# Tuning a minibinder against a Vibrio acyl carrier protein

The target is an acyl carrier protein from Vibrio, a member of the family that ferries growing acyl chains between enzymes.

Target sequence: MTQIEHDLLPYLANFIVRIKVGRIPFEQIGPELTFEELNMESMDFVELQVALLDDYGIDIFASMPRDLKTMSLAAFSKHLLEESLS

Starting minibinder, 93 residues: SERRERGRKARKEIFRIFVKYRRAGRSEEVMRRVSEEIKEVFEKYGLDENANLVEDDVIFRVEINEEDISIEAFLRRKGEEEPEPLWHYRLPQ

Here is the predicted structure of the unmutated complex.
Amino acid sequence: MTQIEHDLLPYLANFIVRIKVGRIPFEQIGPELTFEELNMESMDFVELQVALLDDYGIDIFASMPRDLKTMSLAAFSKHLLEESLS
Amino acid sequence: SERRERGRKARKEIFRIFVKYRRAGRSEEVMRRVSEEIKEVFEKYGLDENANLVEDDVIFRVEINEEDISIEAFLRRKGEEEPEPLWHYRLPQ
Repeated sequence: MTQIEHDLLPYLANFIVRIKVGRIPFEQIGPELTFEELNMESMDFVELQVALLDDYGIDIFASMPRDLKTMSLAAFSKHLLEESLS
Repeated sequence: SERRERGRKARKEIFRIFVKYRRAGRSEEVMRRVSEEIKEVFEKYGLDENANLVEDDVIFRVEINEEDISIEAFLRRKGEEEPEPLWHYRLPQ
């Protein structure tokens, strides 16, 4: 059974809407936006880690990309899929 | 290694504590509870409170001080270079 059967982009977008308390509408969160452009702060990444661990069993710090802040949502979603398939 | 695995588990539990109290305010009672919960995690995994949580590519340093509790992440560099600071979070902000 695969842990992730499809792109997690909608999950990430919904997470950002929730944690930013509606500052960014869901439809304005494009896949090309980076975490830095979305103003993701250190504690936002900590919350994301806890959410991904709870919902998908994913530990993003086990193979953390060096420049996470500069990754786009699409690139990060692809990274998660690749880690899930390994 | 077994020590790195214990560190990884401790970090995961400590992250949950930071999330649990993220929006709880800055009261002395909240700080005491966070401090106690973090110390319990270190005891659970047999880790020294002053030890860095060394994982594969990242080191997490959790400090419990008189005025704050902080966590700092460093990118481990291969070889002899100093770790590169990535981010930190301090409670209270």

The site is largely helical. The target's Met43, Val46, Val50 and Phe61 form a hydrophobic patch, accompanied by acidic Asp44, Glu47, Asp54 and Asp59 and a loop carrying Arg66.

All structures and binding effects here are computed predictions, not experimental findings. Each candidate is made from, and compared with, the best design so far, called the reference.

## 1. D56I

The binder's loop residue Asp56 only grazes the target's Ala62.

Q: Is D56I predicted to be beneficial, detrimental or neutral?

A: Strongly detrimental. No reliable bound pose emerges. So slight a contact does not explain this, though a branched, hydrophobic side chain may suit the loop poorly.

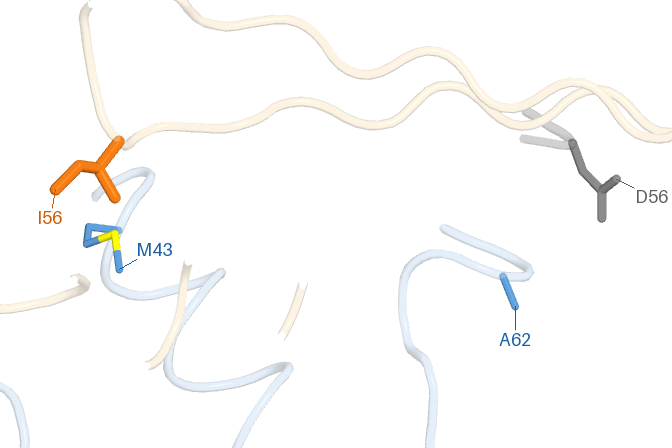
D56I overlaid on the reference pose, with the old side chain gray, the new one orange, and target Met43 and Ala62 blue. Throughout, dashed lines are the polar contacts of just the one model drawn; the discussion ignores those that don't recur across predictions.

## 2. L75Y

Leu75, on the binder's second strand, rests against the target's Arg66.

Q: Which word fits the L75Y candidate's predicted binding: stronger or weaker?

A: Neither; about equal. Tyr75 keeps that contact, while the binder's His88 loses a backbone hydrogen bond to target Ser42. The ring seems to add little, and the reference stays.

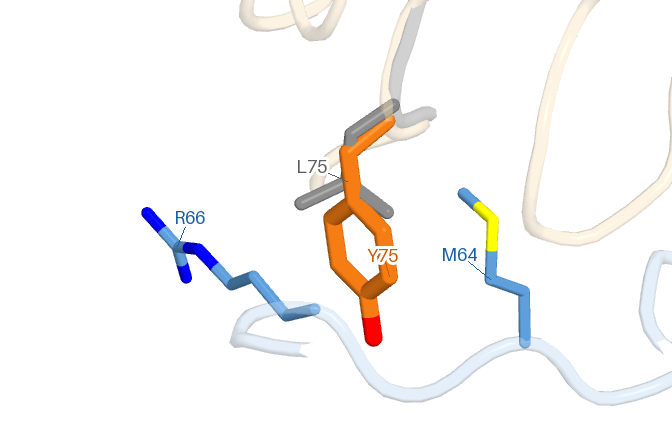
L75Y beside target Met64 and Arg66.

## 3. F15H+R16V+E84Q

On the binder's first helix, Phe15 touches target Val46, Gln49 and Phe61, while Arg16 touches Val50 and forms a salt bridge with Asp54. Glu84, on its third strand, pairs with target Arg66.

Q: By your best estimate, does F15H+R16V+E84Q strengthen, weaken or preserve binding?

A: It weakens it greatly, by this estimate. The binder cannot be placed with confidence. Losing hydrophobic packing and charge pairing together is a plausible cause.

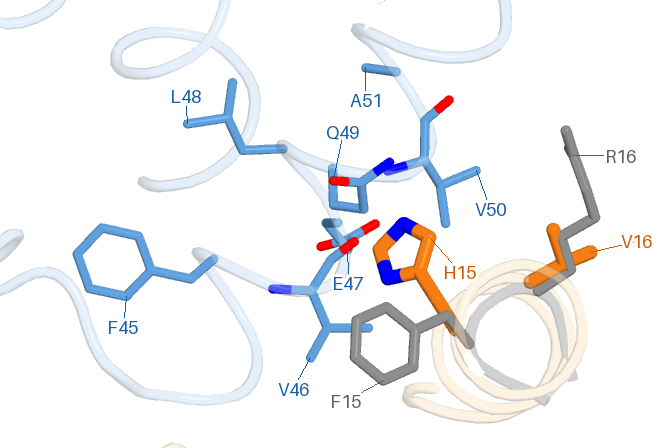
F15H and R16V overlaid on the reference pose, near target Val46, Gln49 and Val50.

## 4. R16F+V19K+R22K

Besides Arg16, this changes the binder's helical Val19, nestled among target Met43, Val46, Glu47 and Val50, and its loop residue Arg22, which touches Met43 and pairs with Asp44 and Glu47.

Q: Weaker or stronger in prediction: the binder with R16F+V19K+R22K?

A: Far weaker, with no dependable pose. Putting lysine's charge into the hydrophobic patch may be costly, but that mutation is not tested alone.

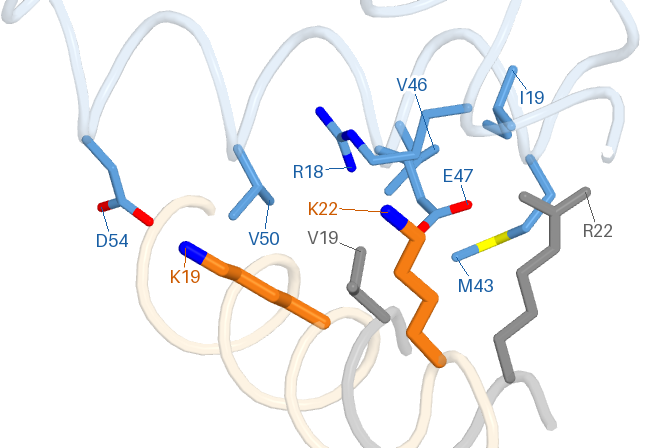
V19K and R22K overlaid on the reference pose, near target Met43, Val46, Glu47 and Val50.

## 5. R11N+F18M+Y89L

The binder's Arg11, on the first helix, pairs with target Asp59. Its Phe18, on the same helix, and Tyr89, on the third strand, both lean on target Met43.

Q: Which predicted label suits R11N+F18M+Y89L: beneficial, detrimental or neutral?

A: Detrimental, by a wide margin. Met18 still meets Met43, but Leu89 hardly reaches it and Asn11 has no lasting contact. Those losses probably contribute.

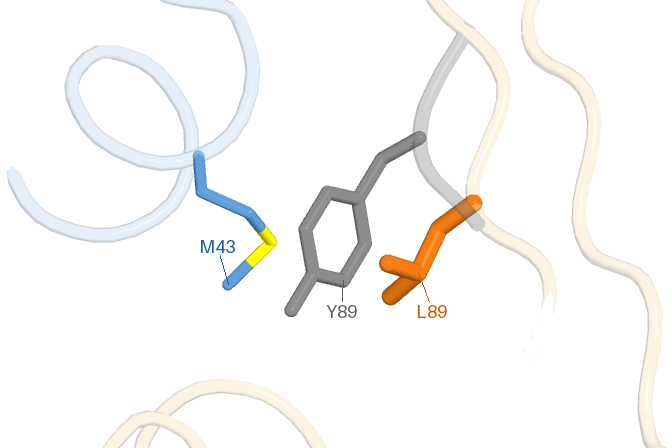
Y89L beside target Met43.

## 6. F15Y+E84T+Y89L

In the reference, Phe15 sits on the target's hydrophobic patch, Glu84 pairs with its Arg66, and Tyr89 covers its Met43.

Q: Is the modelled binding of F15Y+E84T+Y89L stronger or weaker?

A: Much weaker. No convincing complex forms. Burying tyrosine's hydroxyl could carry a penalty, although the other mutations may share the blame.

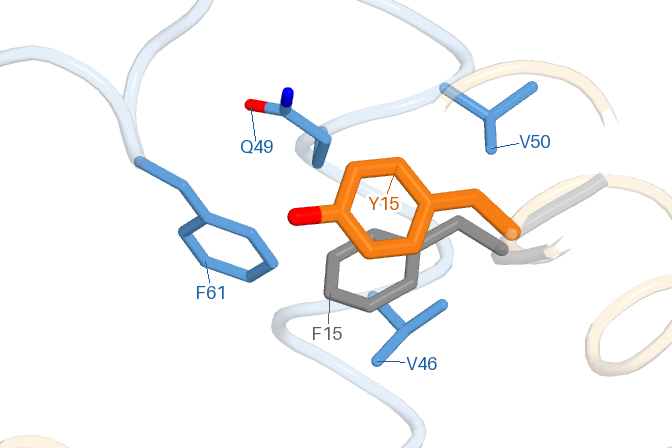
F15Y with target Val46, Gln49, Val50 and Phe61.

## 7. F18M

The binder's Phe18, which touches target Met43, now changes alone.

Q: Would you estimate that F18M strengthens, weakens or preserves binding?

A: It preserves it, by this estimate, and the reference stays. Met18 keeps the contact, so flexible methionine apparently substitutes for the ring. That points to R11N, Y89L or the combination as the trouble in candidate 5.

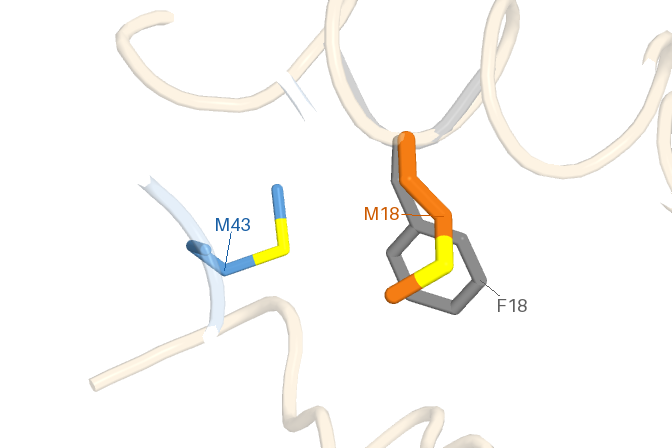
F18M beside target Met43.

## 8. E55D+R77Y+L86F

In the binder's loops, Glu55 brushes target Phe61, and Arg77 sits near the similarly charged target Arg66. Leu86, on the third strand, skims target Met64.

Q: Weaker or stronger, as computed: the binder with E55D+R77Y+L86F?

A: Stronger, and it becomes the reference. The pose shifts. Tyr77 hydrogen-bonds to target Ser42 and lies against Phe45, Met64 and Lys69, while Phe86 meets target Ser42, Met43 and Val46. The binder's Asp57 replaces Glu84 as Arg66's salt-bridge partner. Less repulsion and more aromatic packing probably help, though no single mutation can take the credit.

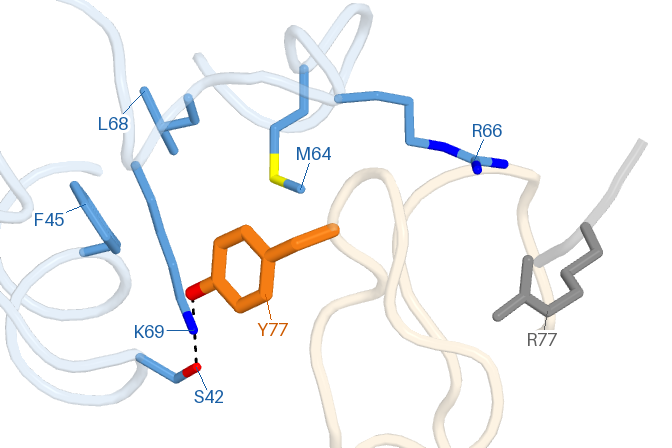
R77Y, with the old binder overlaid on the new pose, among target Ser42, Phe45, Met64, Arg66 and Lys69.

## 9. F15Y+R16A+R22F

The binder's Phe15 now touches target Val46 and Phe61. Its Arg16 pairs with target Asp54, and its Arg22 with Asp44 and Glu47.

Q: Beneficial, detrimental or neutral: what is predicted for F15Y+R16A+R22F?

A: Severely detrimental, leaving no trustworthy pose. Removing the arginines may deprive the acidic surface of partners, and the added hydroxyl may compound the loss.

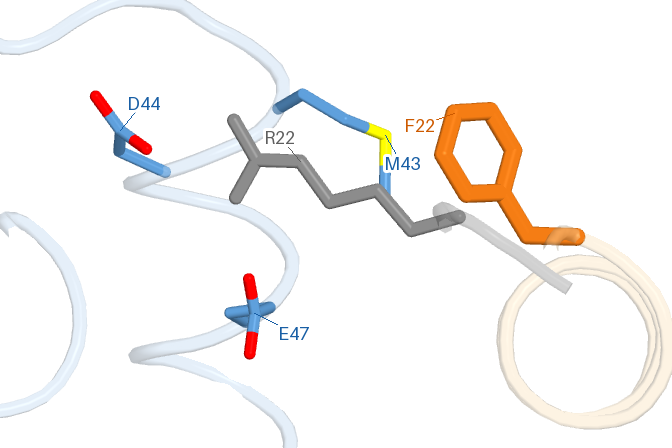
R22F overlaid on the reference pose, near target Met43, Asp44 and Glu47.

## 10. D56G

In the current reference, the binder's Asp56 makes a backbone hydrogen bond to target Arg66.

Q: Which word describes predicted binding with D56G: stronger or weaker?

A: Weaker. The pose moves, Gly56 merely brushes target Ala62, and neighbouring Asp57 loses target Met64 and Arg66. Glycine may leave this loop too flexible.

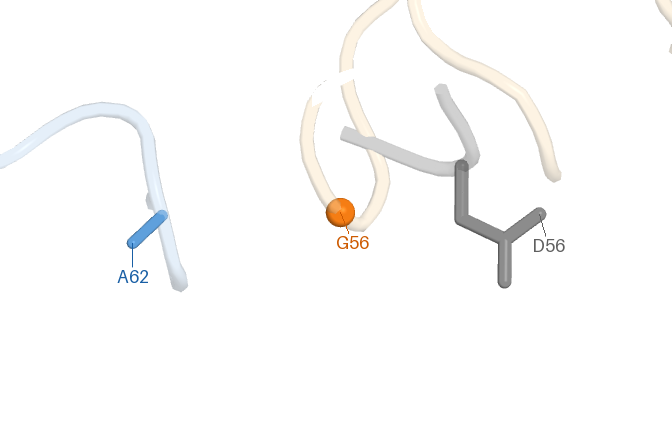
D56G near target Ala62, with the old binder overlaid on the new pose.

## 11. K12E+F15L+D57N

The binder's helical Lys12 touches target Leu53 and pairs with Asp59. Its Phe15 contacts target Val46 and Phe61, and its Asp57 engages Met64 and Arg66.

Q: Is K12E+F15L+D57N expected to strengthen, weaken or preserve binding?

A: It weakens it, by this estimate. Leu15 keeps the ring's partners, but Glu12 sits near negative Asp59, and Asn57 turns to target Ala62. The lost salt bridges may add up.

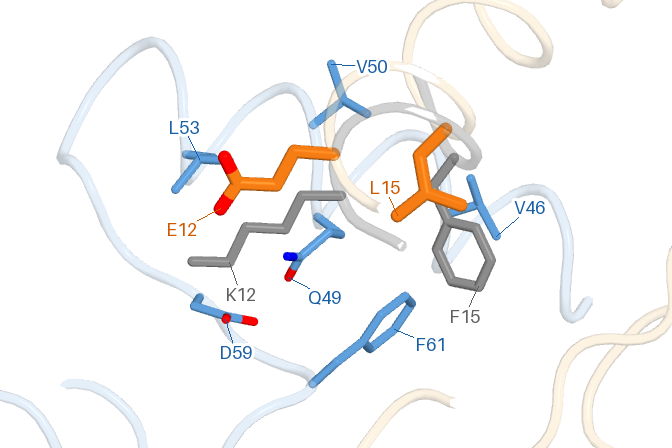
F15L and K12E with target Val46, Leu53, Asp59 and Phe61.

## 12. K12E+A24L+R76Y

Lys12, the partner of target Asp59, changes alongside two binder loop residues. Ala24 has no regular contact, and Arg76 lies against target Arg66.

Q: Weaker or stronger, as modelled: the binder with K12E+A24L+R76Y?

A: Neither, so the reference stays. Glu12 is again near Asp59 but hydrogen-bonds to target Gln49. Leu24 and Tyr76 make no consistent contact. Relief of repulsion at Arg66 may offset the charge reversal.

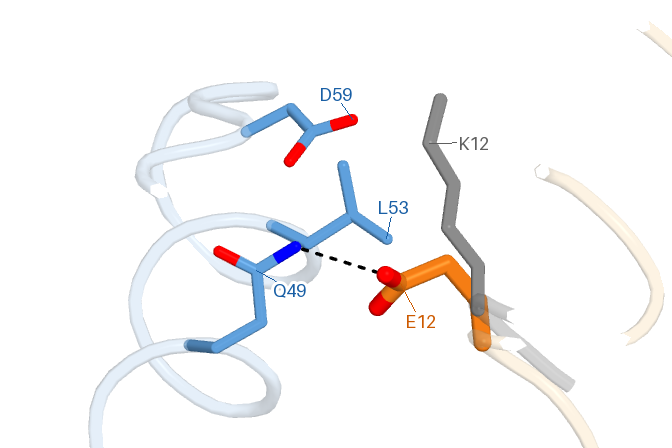
K12E with target Gln49, Leu53 and Asp59.

## 13. F15A+E49D+D56K

The binder's Phe15 rests on target Val46 and Phe61, and its Asp56 has a backbone hydrogen bond to Arg66. Its loop residue Glu49 has no stable target contact.

Q: Does F15A+E49D+D56K compute as beneficial, detrimental or neutral?

A: Neutral, and it is not carried forward. Ala15 scarcely reaches target Val46 and Val50, while Asp49 and Lys56 make no lasting contact. The contacts do not explain this tolerance.

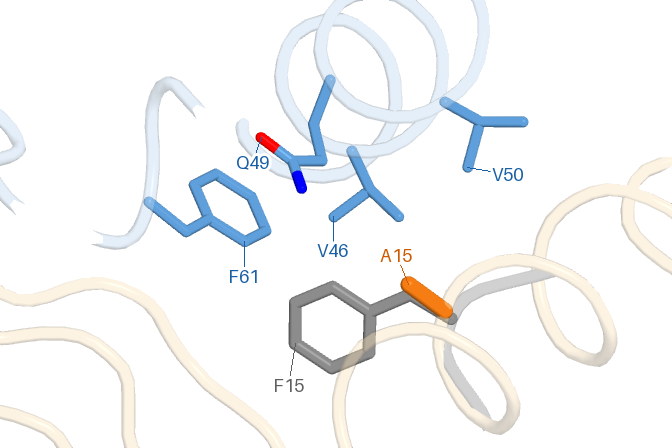
F15A with target Val46, Gln49, Val50 and Phe61.

## 14. F18L

The binder's Phe18 still leans on target Met43.

Q: Is the F18L candidate's expected binding stronger or weaker?

A: Weaker. Leu18 retains Met43, but the pose shifts and the binder's Asp57 loses target Met64 and Arg66. Branched leucine may fit less easily than methionine, though methionine is tested only in the starting design.

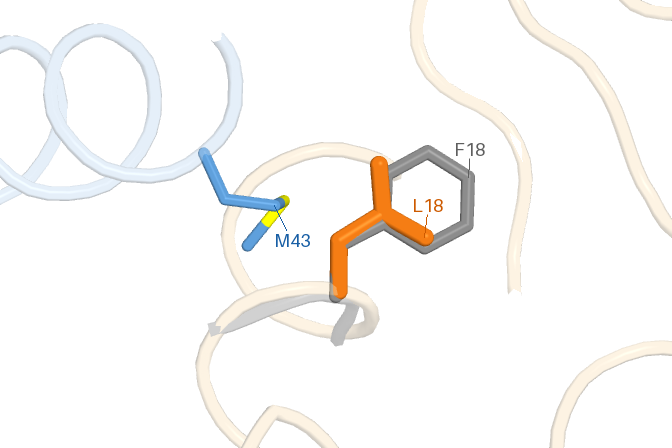
F18L beside target Met43.

## 15. W87L

Trp87, on the binder's third strand, has only a glancing contact with target Met43 in this reference.

Q: Weaker or stronger in prediction: the binder with W87L?

A: Stronger, making it the reference. Leu87 settles against target Ser42 and Met43. Elsewhere, the binder's Asp57 trades contacts with target Met64 and Arg66 for Phe61 and Ala62, and its Phe18 leaves Met43. A smaller side chain may let the strand sit more snugly.

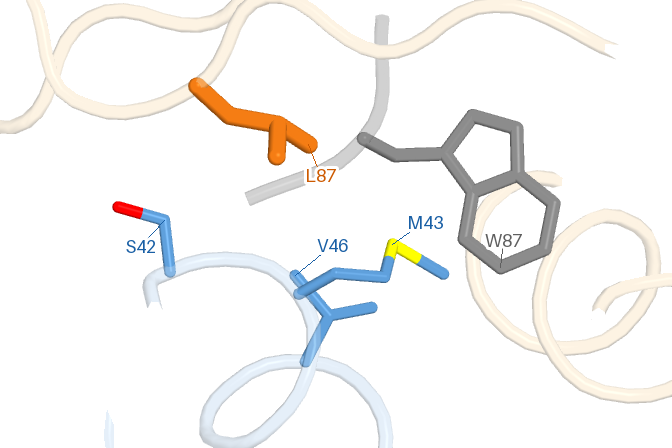
W87L, with the old binder overlaid on the new pose, near target Ser42, Met43 and Val46.

## 16. F15V

The binder's Phe15 spans target Val46 and Phe61.

Q: What is your estimate: does F15V strengthen, weaken or preserve binding?

A: It weakens it greatly, by this estimate. Val15 touches target Val46 and Val50 but misses Phe61, and the binder's Arg11 and Lys12 lose their salt bridges to Asp59. Since alanine is tolerated in candidate 13, size alone is an unlikely explanation. Valine branches close to the backbone, which may disturb the helix or how it sits.

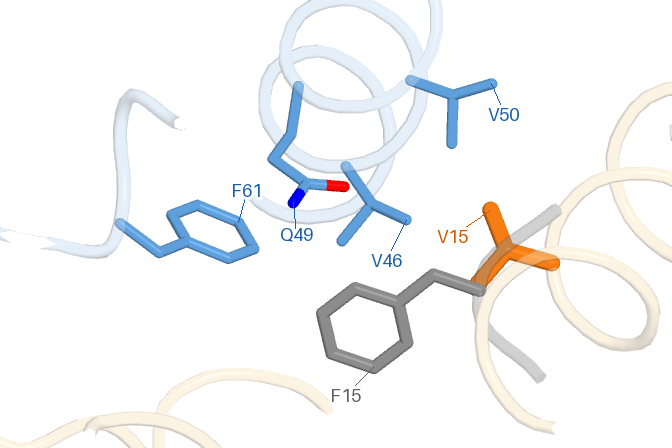
F15V with target Val46, Gln49, Val50 and Phe61.

## What this target wants

The best design is candidate 15, carrying E55D+R77Y+L86F+W87L, and it is predicted to bind far better than the start.

Final sequence: SERRERGRKARKEIFRIFVKYRRAGRSEEVMRRVSEEIKEVFEKYGLDENANLVDDDVIFRVEINEEDISIEAFLRYKGEEEPEPFLHYRLPQ

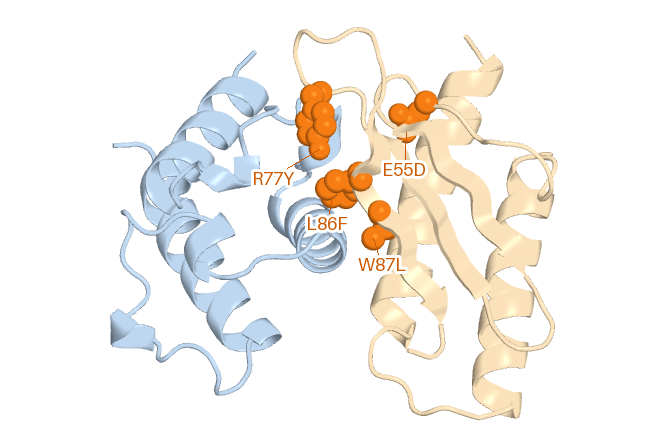
The final complex, with the target pale blue, the binder pale orange, and side chains that differ from the start as orange spheres.

The predictions favor a binder helix that lays hydrophobic Phe15 and Val19 across the target's Val46, Val50 and Phe61. Around them, positive side chains meet the target's acids: Arg11 and Lys12 at Asp59, Arg16 at Asp54, Arg22 at Asp44 and Glu47, and Arg23 at Glu47.

They also favor aromatic Tyr77 and Phe86, introduced together with Asp55. Tyr77 ends up along the target's Met64–Arg66 loop, and Phe86 against its Ser42, Phe45 and Phe61. Next door, leucine is preferred to tryptophan at binder position 87, joining Tyr89 on target Met43. The binder's Glu80 and Glu84 pair with target Arg66, and its Lys78 with target Glu83.

On the binder, the predictions disfavor valine at 15, leucine at 18, and isoleucine or glycine at 56. Combinations that remove Arg11, Arg16 or Arg22 also fare poorly, although the individual contributions remain uncertain.